Tuning a minibinder against a DksA/TraR zinc finger protein

The target is a zinc finger DksA/TraR C4-type domain-containing protein from Candidatus Berkelbacteria.

Target sequence: MEQKDLAQLEKDIKTKLGQTEKLLDKVKKFPDYGISEDDNILEIEEYNESLGLQKNLLRGRKELKRALKAIKRNRYGTCESCKTSINPERLKIYPTATLCVKCKSAQAKRKPWLQMPWRR

Starting binder: SPKEEKEALASRFFDRHYVALMLKIDKLQERKGLSDEESEDLFDYYMNEFAEFVMNNEELSERKLRRFFRRVMRELRAQ

Predicted starting complex, target first:
Amino acid sequence: MEQKDLAQLEKDIKTKLGQTEKLLDKVKKFPDYGISEDDNILEIEEYNESLGLQKNLLRGRKELKRALKAIKRNRYGTCESCKTSINPERLKIYPTATLCVKCKSAQAKRKPWLQMPWRR
Amino acid sequence: SPKEEKEALASRFFDRHYVALMLKIDKLQERKGLSDEESEDLFDYYMNEFAEFVMNNEELSERKLRRFFRRVMRELRAQ
């Protein structure tokens, strides 16, 4: 990977991490069960959406931090399975990808539920 | 360059919409009883589909991105 591309990716990852942390801050500040019983059903649905969002943002934060750590240790963009380089174009679009296309395809074969009809 | 413009368009589009993707996957997880690992795999799956879509479209537009994203959301909703 060219050094200018790596520098740009590092900048993009840091930006996304900052955005993720700001969203986590907002989600943590807004759960409130002080609403009346008449609104309880709506509050429960909003609370459940907040918990789901929080869980996914925490996972996203973890992945972004892992990517930054890999950059510091000169391992970023290396497939975790086969150790070959991940296509830089793919990383520019999906910076936290950890598998090359070949290993991603092999993973899909081992997880048949990822090939369910809903993915057509 | 045209390549850089395409990548910037895709990046801005993703930044506006990834929360909606996360929430749809979360709702599917609740409906189907998916594990956290299965939900992570599903998010990873659609991220790879998005990357492939962007890479395979030499001329990318906001409209093509919206069409792709609406298809993903319909697929997740239909399950």

All structures and binding effects described here are computed predictions, not measurements.

Here D36K/D41F, both in the binder's second helix, sharply lowers predicted binding. In the starting design D36 forms a salt bridge with target K55, while D41 pairs with target K111 and lies against W113 and L114. The mutant has no reliable docked position, so its contacts are unknown. Plausibly the cost is electrostatic: both acids lose their charge pairing, and one becomes a lysine facing a lysine.

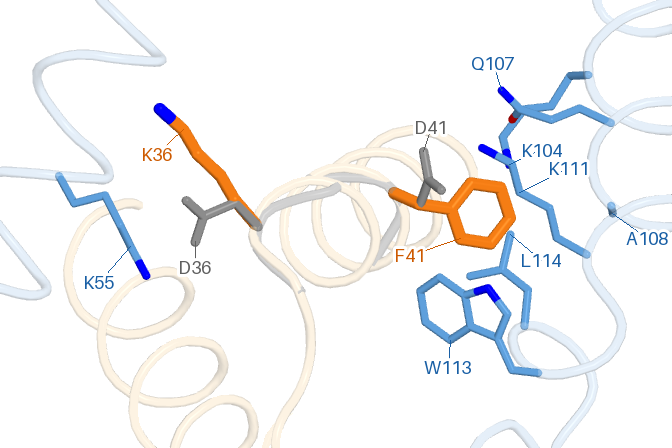
D36K/D41F overlaid on the earlier pose near target K55, K111, W113 and L114, with old side chains gray, new ones orange and target residues blue. Each close-up shows one of several predicted models, with close polar atoms joined by dashes; a bond that most other predictions lack is treated as absent in the text.

The D41I/D44Y mutant should, by prediction, bind far less avidly than the working design, which is still the starting sequence. Binder D44 hydrogen-bonds to target Y94 and pairs with K104, so this mutant strips the acids from both K104 and K111. Again the complex cannot be placed with confidence. Both hydrophobic replacements of D41 have fared badly, though each had a companion edit that could be responsible.

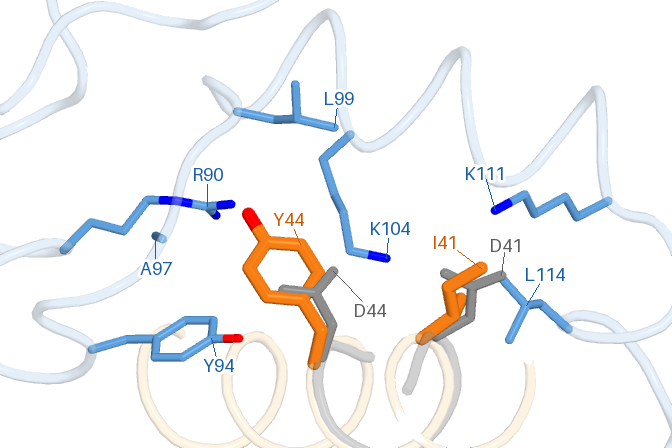
D41I/D44Y overlaid on the earlier pose, with target Y94, K104, K111 and L114.

Set against the working design, M55E/R77K is computed to bind less well. Binder M55, further along the second helix, rests against target E89 and R90; R77, in the third helix, has no lasting contact. The mutant's pose is uncertain, but I would suspect position 55, where a greasy side chain gives way to a carboxylate beside the target's own glutamate.

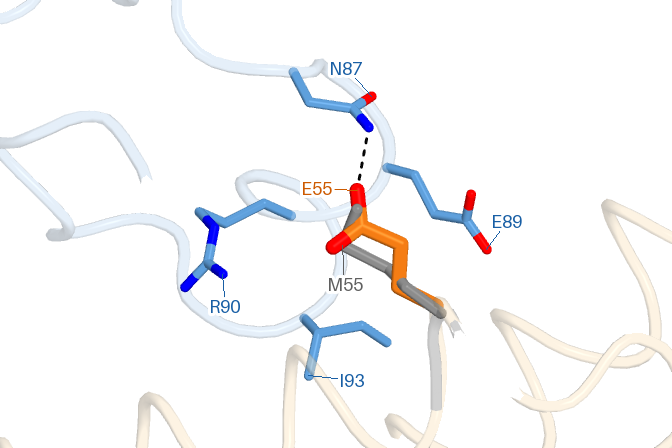
M55E beside target N87, E89, R90 and I93.

Swap in E40S/M47E and the model gives a much weaker binder, with no dependable pose. In the second helix, E40 lies along target R59 and M47 against the ring of target Y94. Serine probably falls short of the arginine, and glutamate puts charge where methionine offered nonpolar cover. Either could account for the loss.

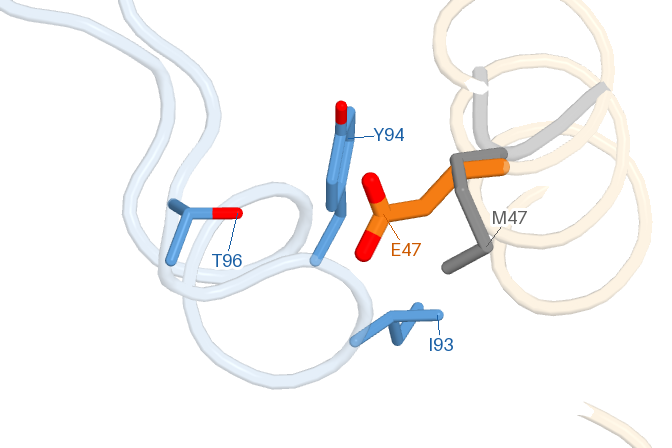
M47E overlaid on the earlier pose, with target I93, Y94 and T96.

Here E38Q/E40Q raises predicted binding, and the mutant becomes the working design. Binder Q38 stays against target W113, as the glutamate did. Q40 keeps its contact with target R59 and adds a hydrogen bond to E63, although binder L42 loses touch with target W118. An amide can donate a hydrogen bond to E63 where a carboxylate would be repelled, which may explain the gain, but the two edits are not separated.

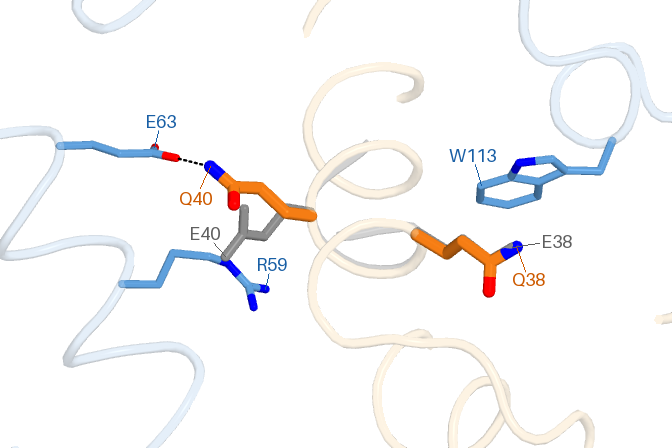
E38Q/E40Q with target R59, E63 and W113.

The Q29K/M55S mutant is expected to bind far less avidly than the working design. Binder Q29, in the first helix, hydrogen-bonds to target K55, and a lysine there would bring like charges together. Serine at 55 would give up most of the surface that methionine presents to target N87, E89 and R90. With no trustworthy pose for the mutant, both explanations remain inferences.

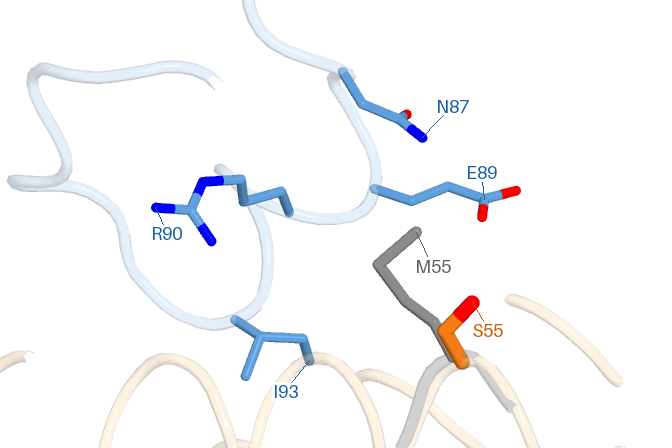
M55S with target N87, E89, R90 and I93.

When M22F/Y45L is compared with the working design, its predicted binding is about the same. In the first helix, F22 keeps methionine's contacts with target N56 and L57, reaches L53 and makes a backbone hydrogen bond to N56. In the second, L45 gives up tyrosine's hydrogen bond and contact with target R119 and only grazes L114. A gain and a loss may be cancelling, and neither edit is kept.

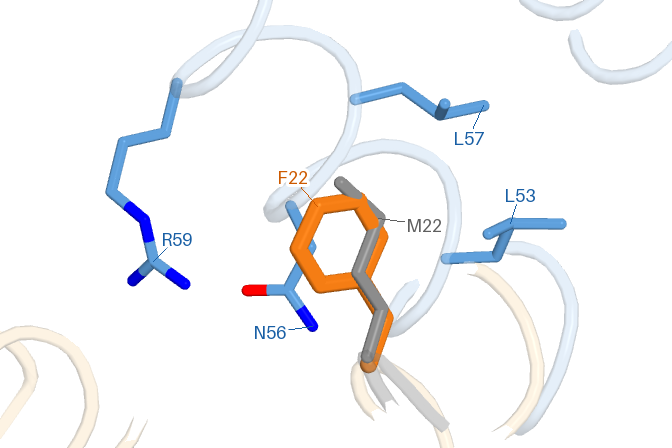
M22F among target L53, N56, L57 and R59.

Introduce E52M/M55R and the binder ends up much weaker in the prediction, without a settled pose. Binder E52, in the second helix, touches target V101, which methionine might seem to suit. Arginine at 55, however, would sit beside target R90 as well as E89. Acidic, small polar and basic replacements of M55 have now all accompanied losses, suggesting a need for nonpolar bulk, although none was tried alone.

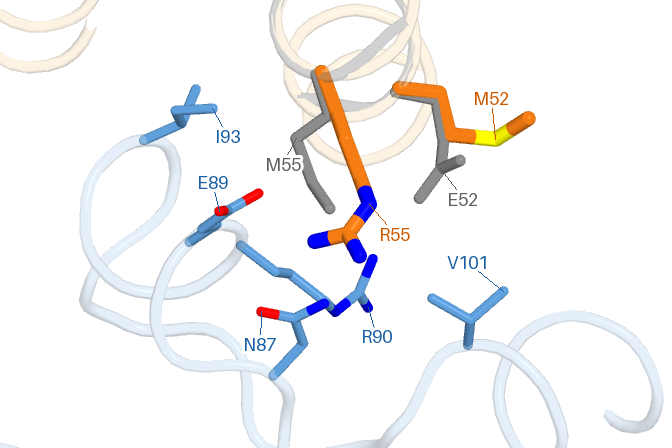
E52M/M55R overlaid on the earlier pose, with target N87, E89, R90, I93 and V101.

Here Q40F, on its own, raises computed binding and is carried forward. The binder's glutamine lay against target R59 and hydrogen-bonded to E63; phenylalanine loses that bond but contacts both residues. An aromatic face can cover the aliphatic stems of charged side chains and interact favorably with a guanidinium group. Taken with the serine and glutamine mutants, this suggests that covering R59 matters more than the hydrogen bond.

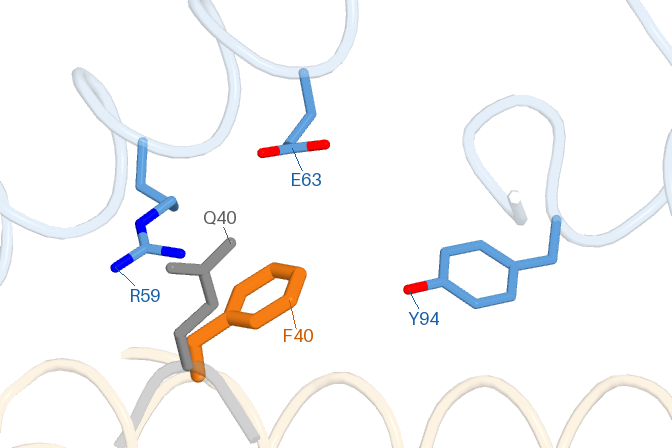
Q40F with target R59, E63 and Y94.

The R16M/R70H mutant is predicted to bind much as the working design does. Position 16, in the first helix, has no persistent target contact with either side chain, and in the third helix H70 merely brushes target D38 where arginine made no lasting contact. Around target K55, binder D36 gains a close contact while D26 loses its salt bridge. Both edited sites look peripheral, and the edits are dropped.

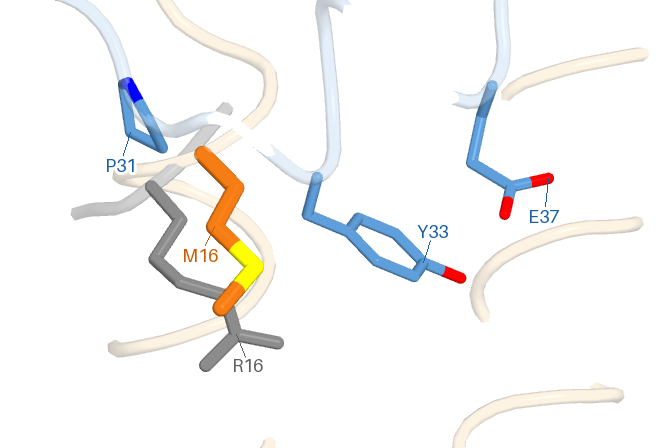
R16M with target P31, Y33 and E37.

Next to the working design, E30Q/N48S shows superior predicted binding, and it takes over. Binder position 30, in the first helix, has no steady contact before or after. In the second helix, S48 keeps asparagine's hydrogen bond to target R90 but withdraws from Y94 and K104, while binder D44 settles against K104. Perhaps the smaller side chain makes room for D44, though removing the charge at 30 could also contribute.

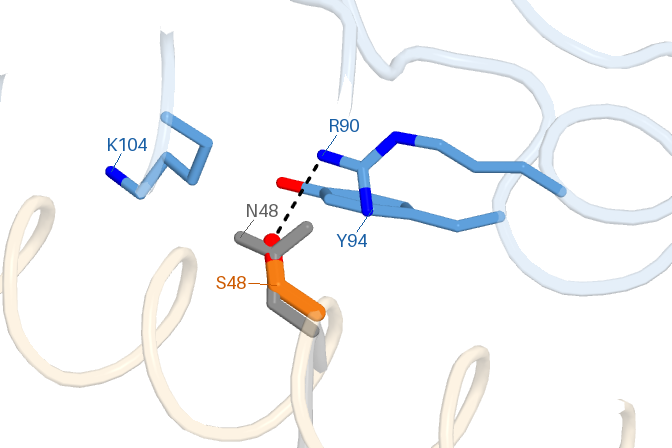
N48S with target R90, Y94 and K104.

Swap in D26L/D36E and the result is predicted to be a weaker binder. Binder D26, in the first helix, sits over target G52; leucine keeps that contact and extends to E49. E36 preserves the salt bridge to target K55. Elsewhere binder E37 gains a salt bridge to target R59, and D44 loses its close fit against K104. These contacts do not clearly explain the drop.

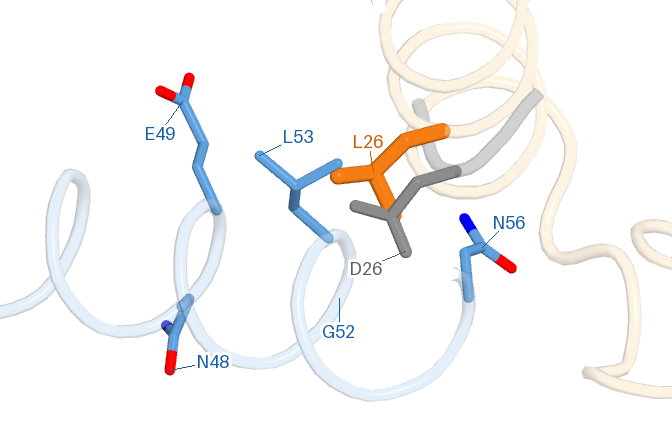
D26L with target N48, E49, G52, L53 and N56.

Here S11Q/D26V raises predicted binding, giving a new working design. In the first helix, Q11 hydrogen-bonds to the backbone of target K92, where serine made no steady contact. V26 stays over target G52, and a compact nonpolar group may suit that exposed stretch of helix better than aspartate or the longer leucine. Binder Q30 now bonds to the backbone of target N48 and binder E37 pairs with target R59, while K27 trades its salt bridge with target E49 for simple contact and D41 leaves target L114. The credit cannot be divided between the edits.

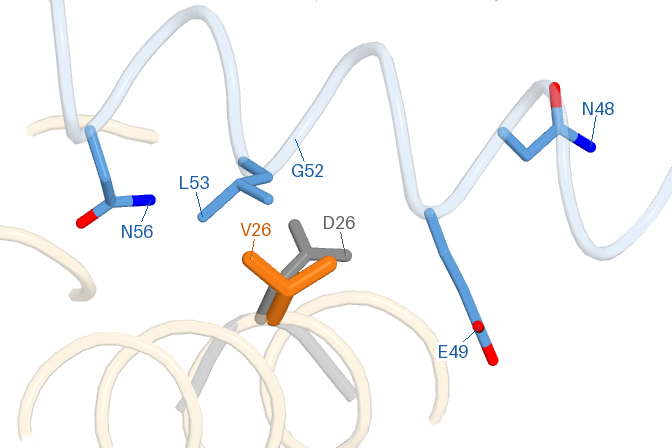
D26V with target N48, E49, G52, L53 and N56.

The Q11N/E37R mutant should bind about as avidly as the working design, according to the model, and is not adopted. Binder N11 still reaches the backbone of target K92, so either amide seems to serve. In the second helix, R37 loses the salt bridge to target R59 and finds no new partner, and D44 loosens against target K104. That salt bridge appears dispensable.

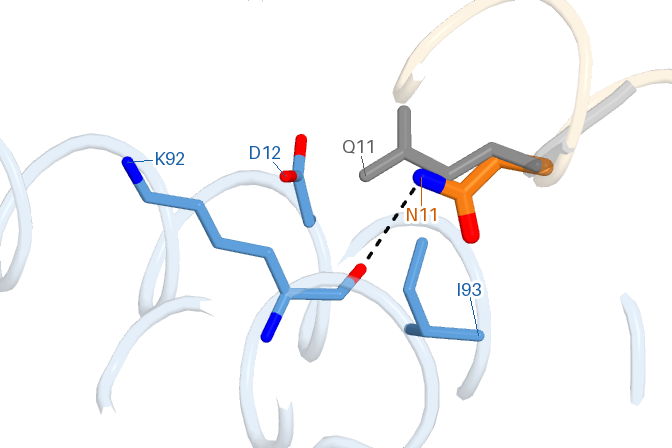
Q11N with target D12, K92 and I93.

Set against the working design, E7L/E75Y is essentially indistinguishable in computed binding and is left behind. In the first helix, L7 stays against target K92 but forfeits the salt bridge. In the third, Y75 replaces a glutamate with no steady contact, bonding to the backbone of target Q115 and lying against M116, P117 and W118. Binder Y45 gains contacts with target A108 and M116, and D44 takes over from E37 in pairing with target R59, but D41 and L42 lose target W113 and W118, respectively. Contact seems to be redistributed without net benefit.

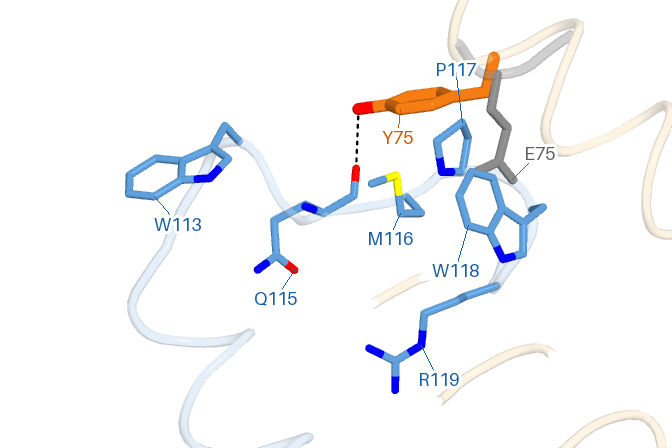
E75Y with target Q115, M116, P117 and W118.

Put in L42A/F50L and the binder is expected to bind about like the working design, which stays in place. In the second helix, A42 retains target W113 but loses leucine's contacts with L114 and W118, while L50 covers target I93 as phenylalanine did. Among smaller shifts, binder K6 replaces K3 as the salt-bridge partner of target E89. Both edited positions apparently tolerate a smaller nonpolar side chain.

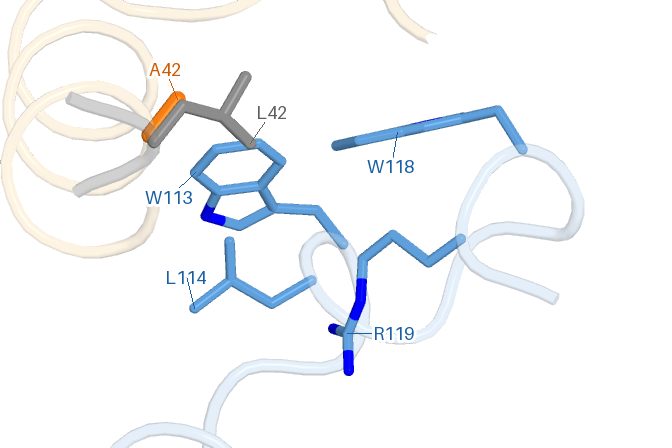
L42A with target W113, L114, W118 and R119.

The best design overall is therefore the one reached with S11Q/D26V. It carries S11Q/D26V/E30Q/E38Q/E40F/N48S relative to the start, has a confidently modelled interface and is predicted to bind far better.

Final binder: SPKEEKEALAQRFFDRHYVALMLKIVKLQQRKGLSDEQSFDLFDYYMSEFAEFVMNNEELSERKLRRFFRRVMRELRAQ

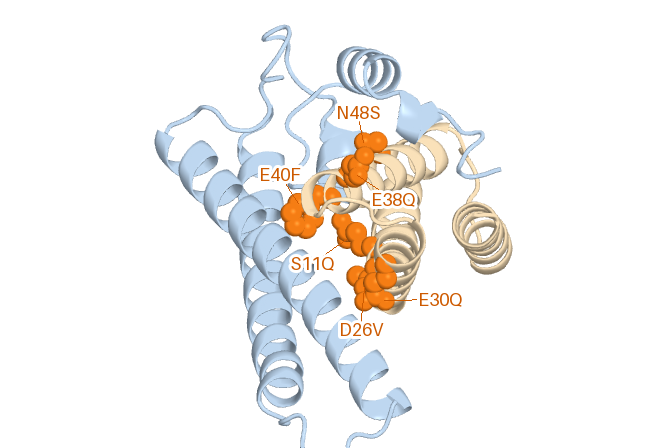
The final complex, with the target pale blue, the binder pale orange and side chains that differ from the start as orange spheres.

For this target, the predictions favor a second helix that combines well-placed acids with nonpolar cover. Keep binder D36, D41 and D44 facing target K55, K111 and K104, and keep methionine at 47 against target Y94 and at 55 against N87, E89 and R90. Mutants altering these in charge or character all lost predicted binding, though always as paired edits. The one isolated gain is an aromatic at binder 40, over target R59.

With less certainty, the predictions favor an amide at binder 11 for the backbone of target K92, a compact nonpolar residue at 26 over target G52, a small hydrogen-bonding residue at 48 for target R90, and neutral glutamines at 30 and 38. Binder 22, 42 and 50 accept other nonpolar side chains. Avoid placing lysine opposite target K55, replacing the key acids with hydrophobes, or making either methionine site polar. Extra contact with the target's tryptophan-bearing tail brought no net predicted gain.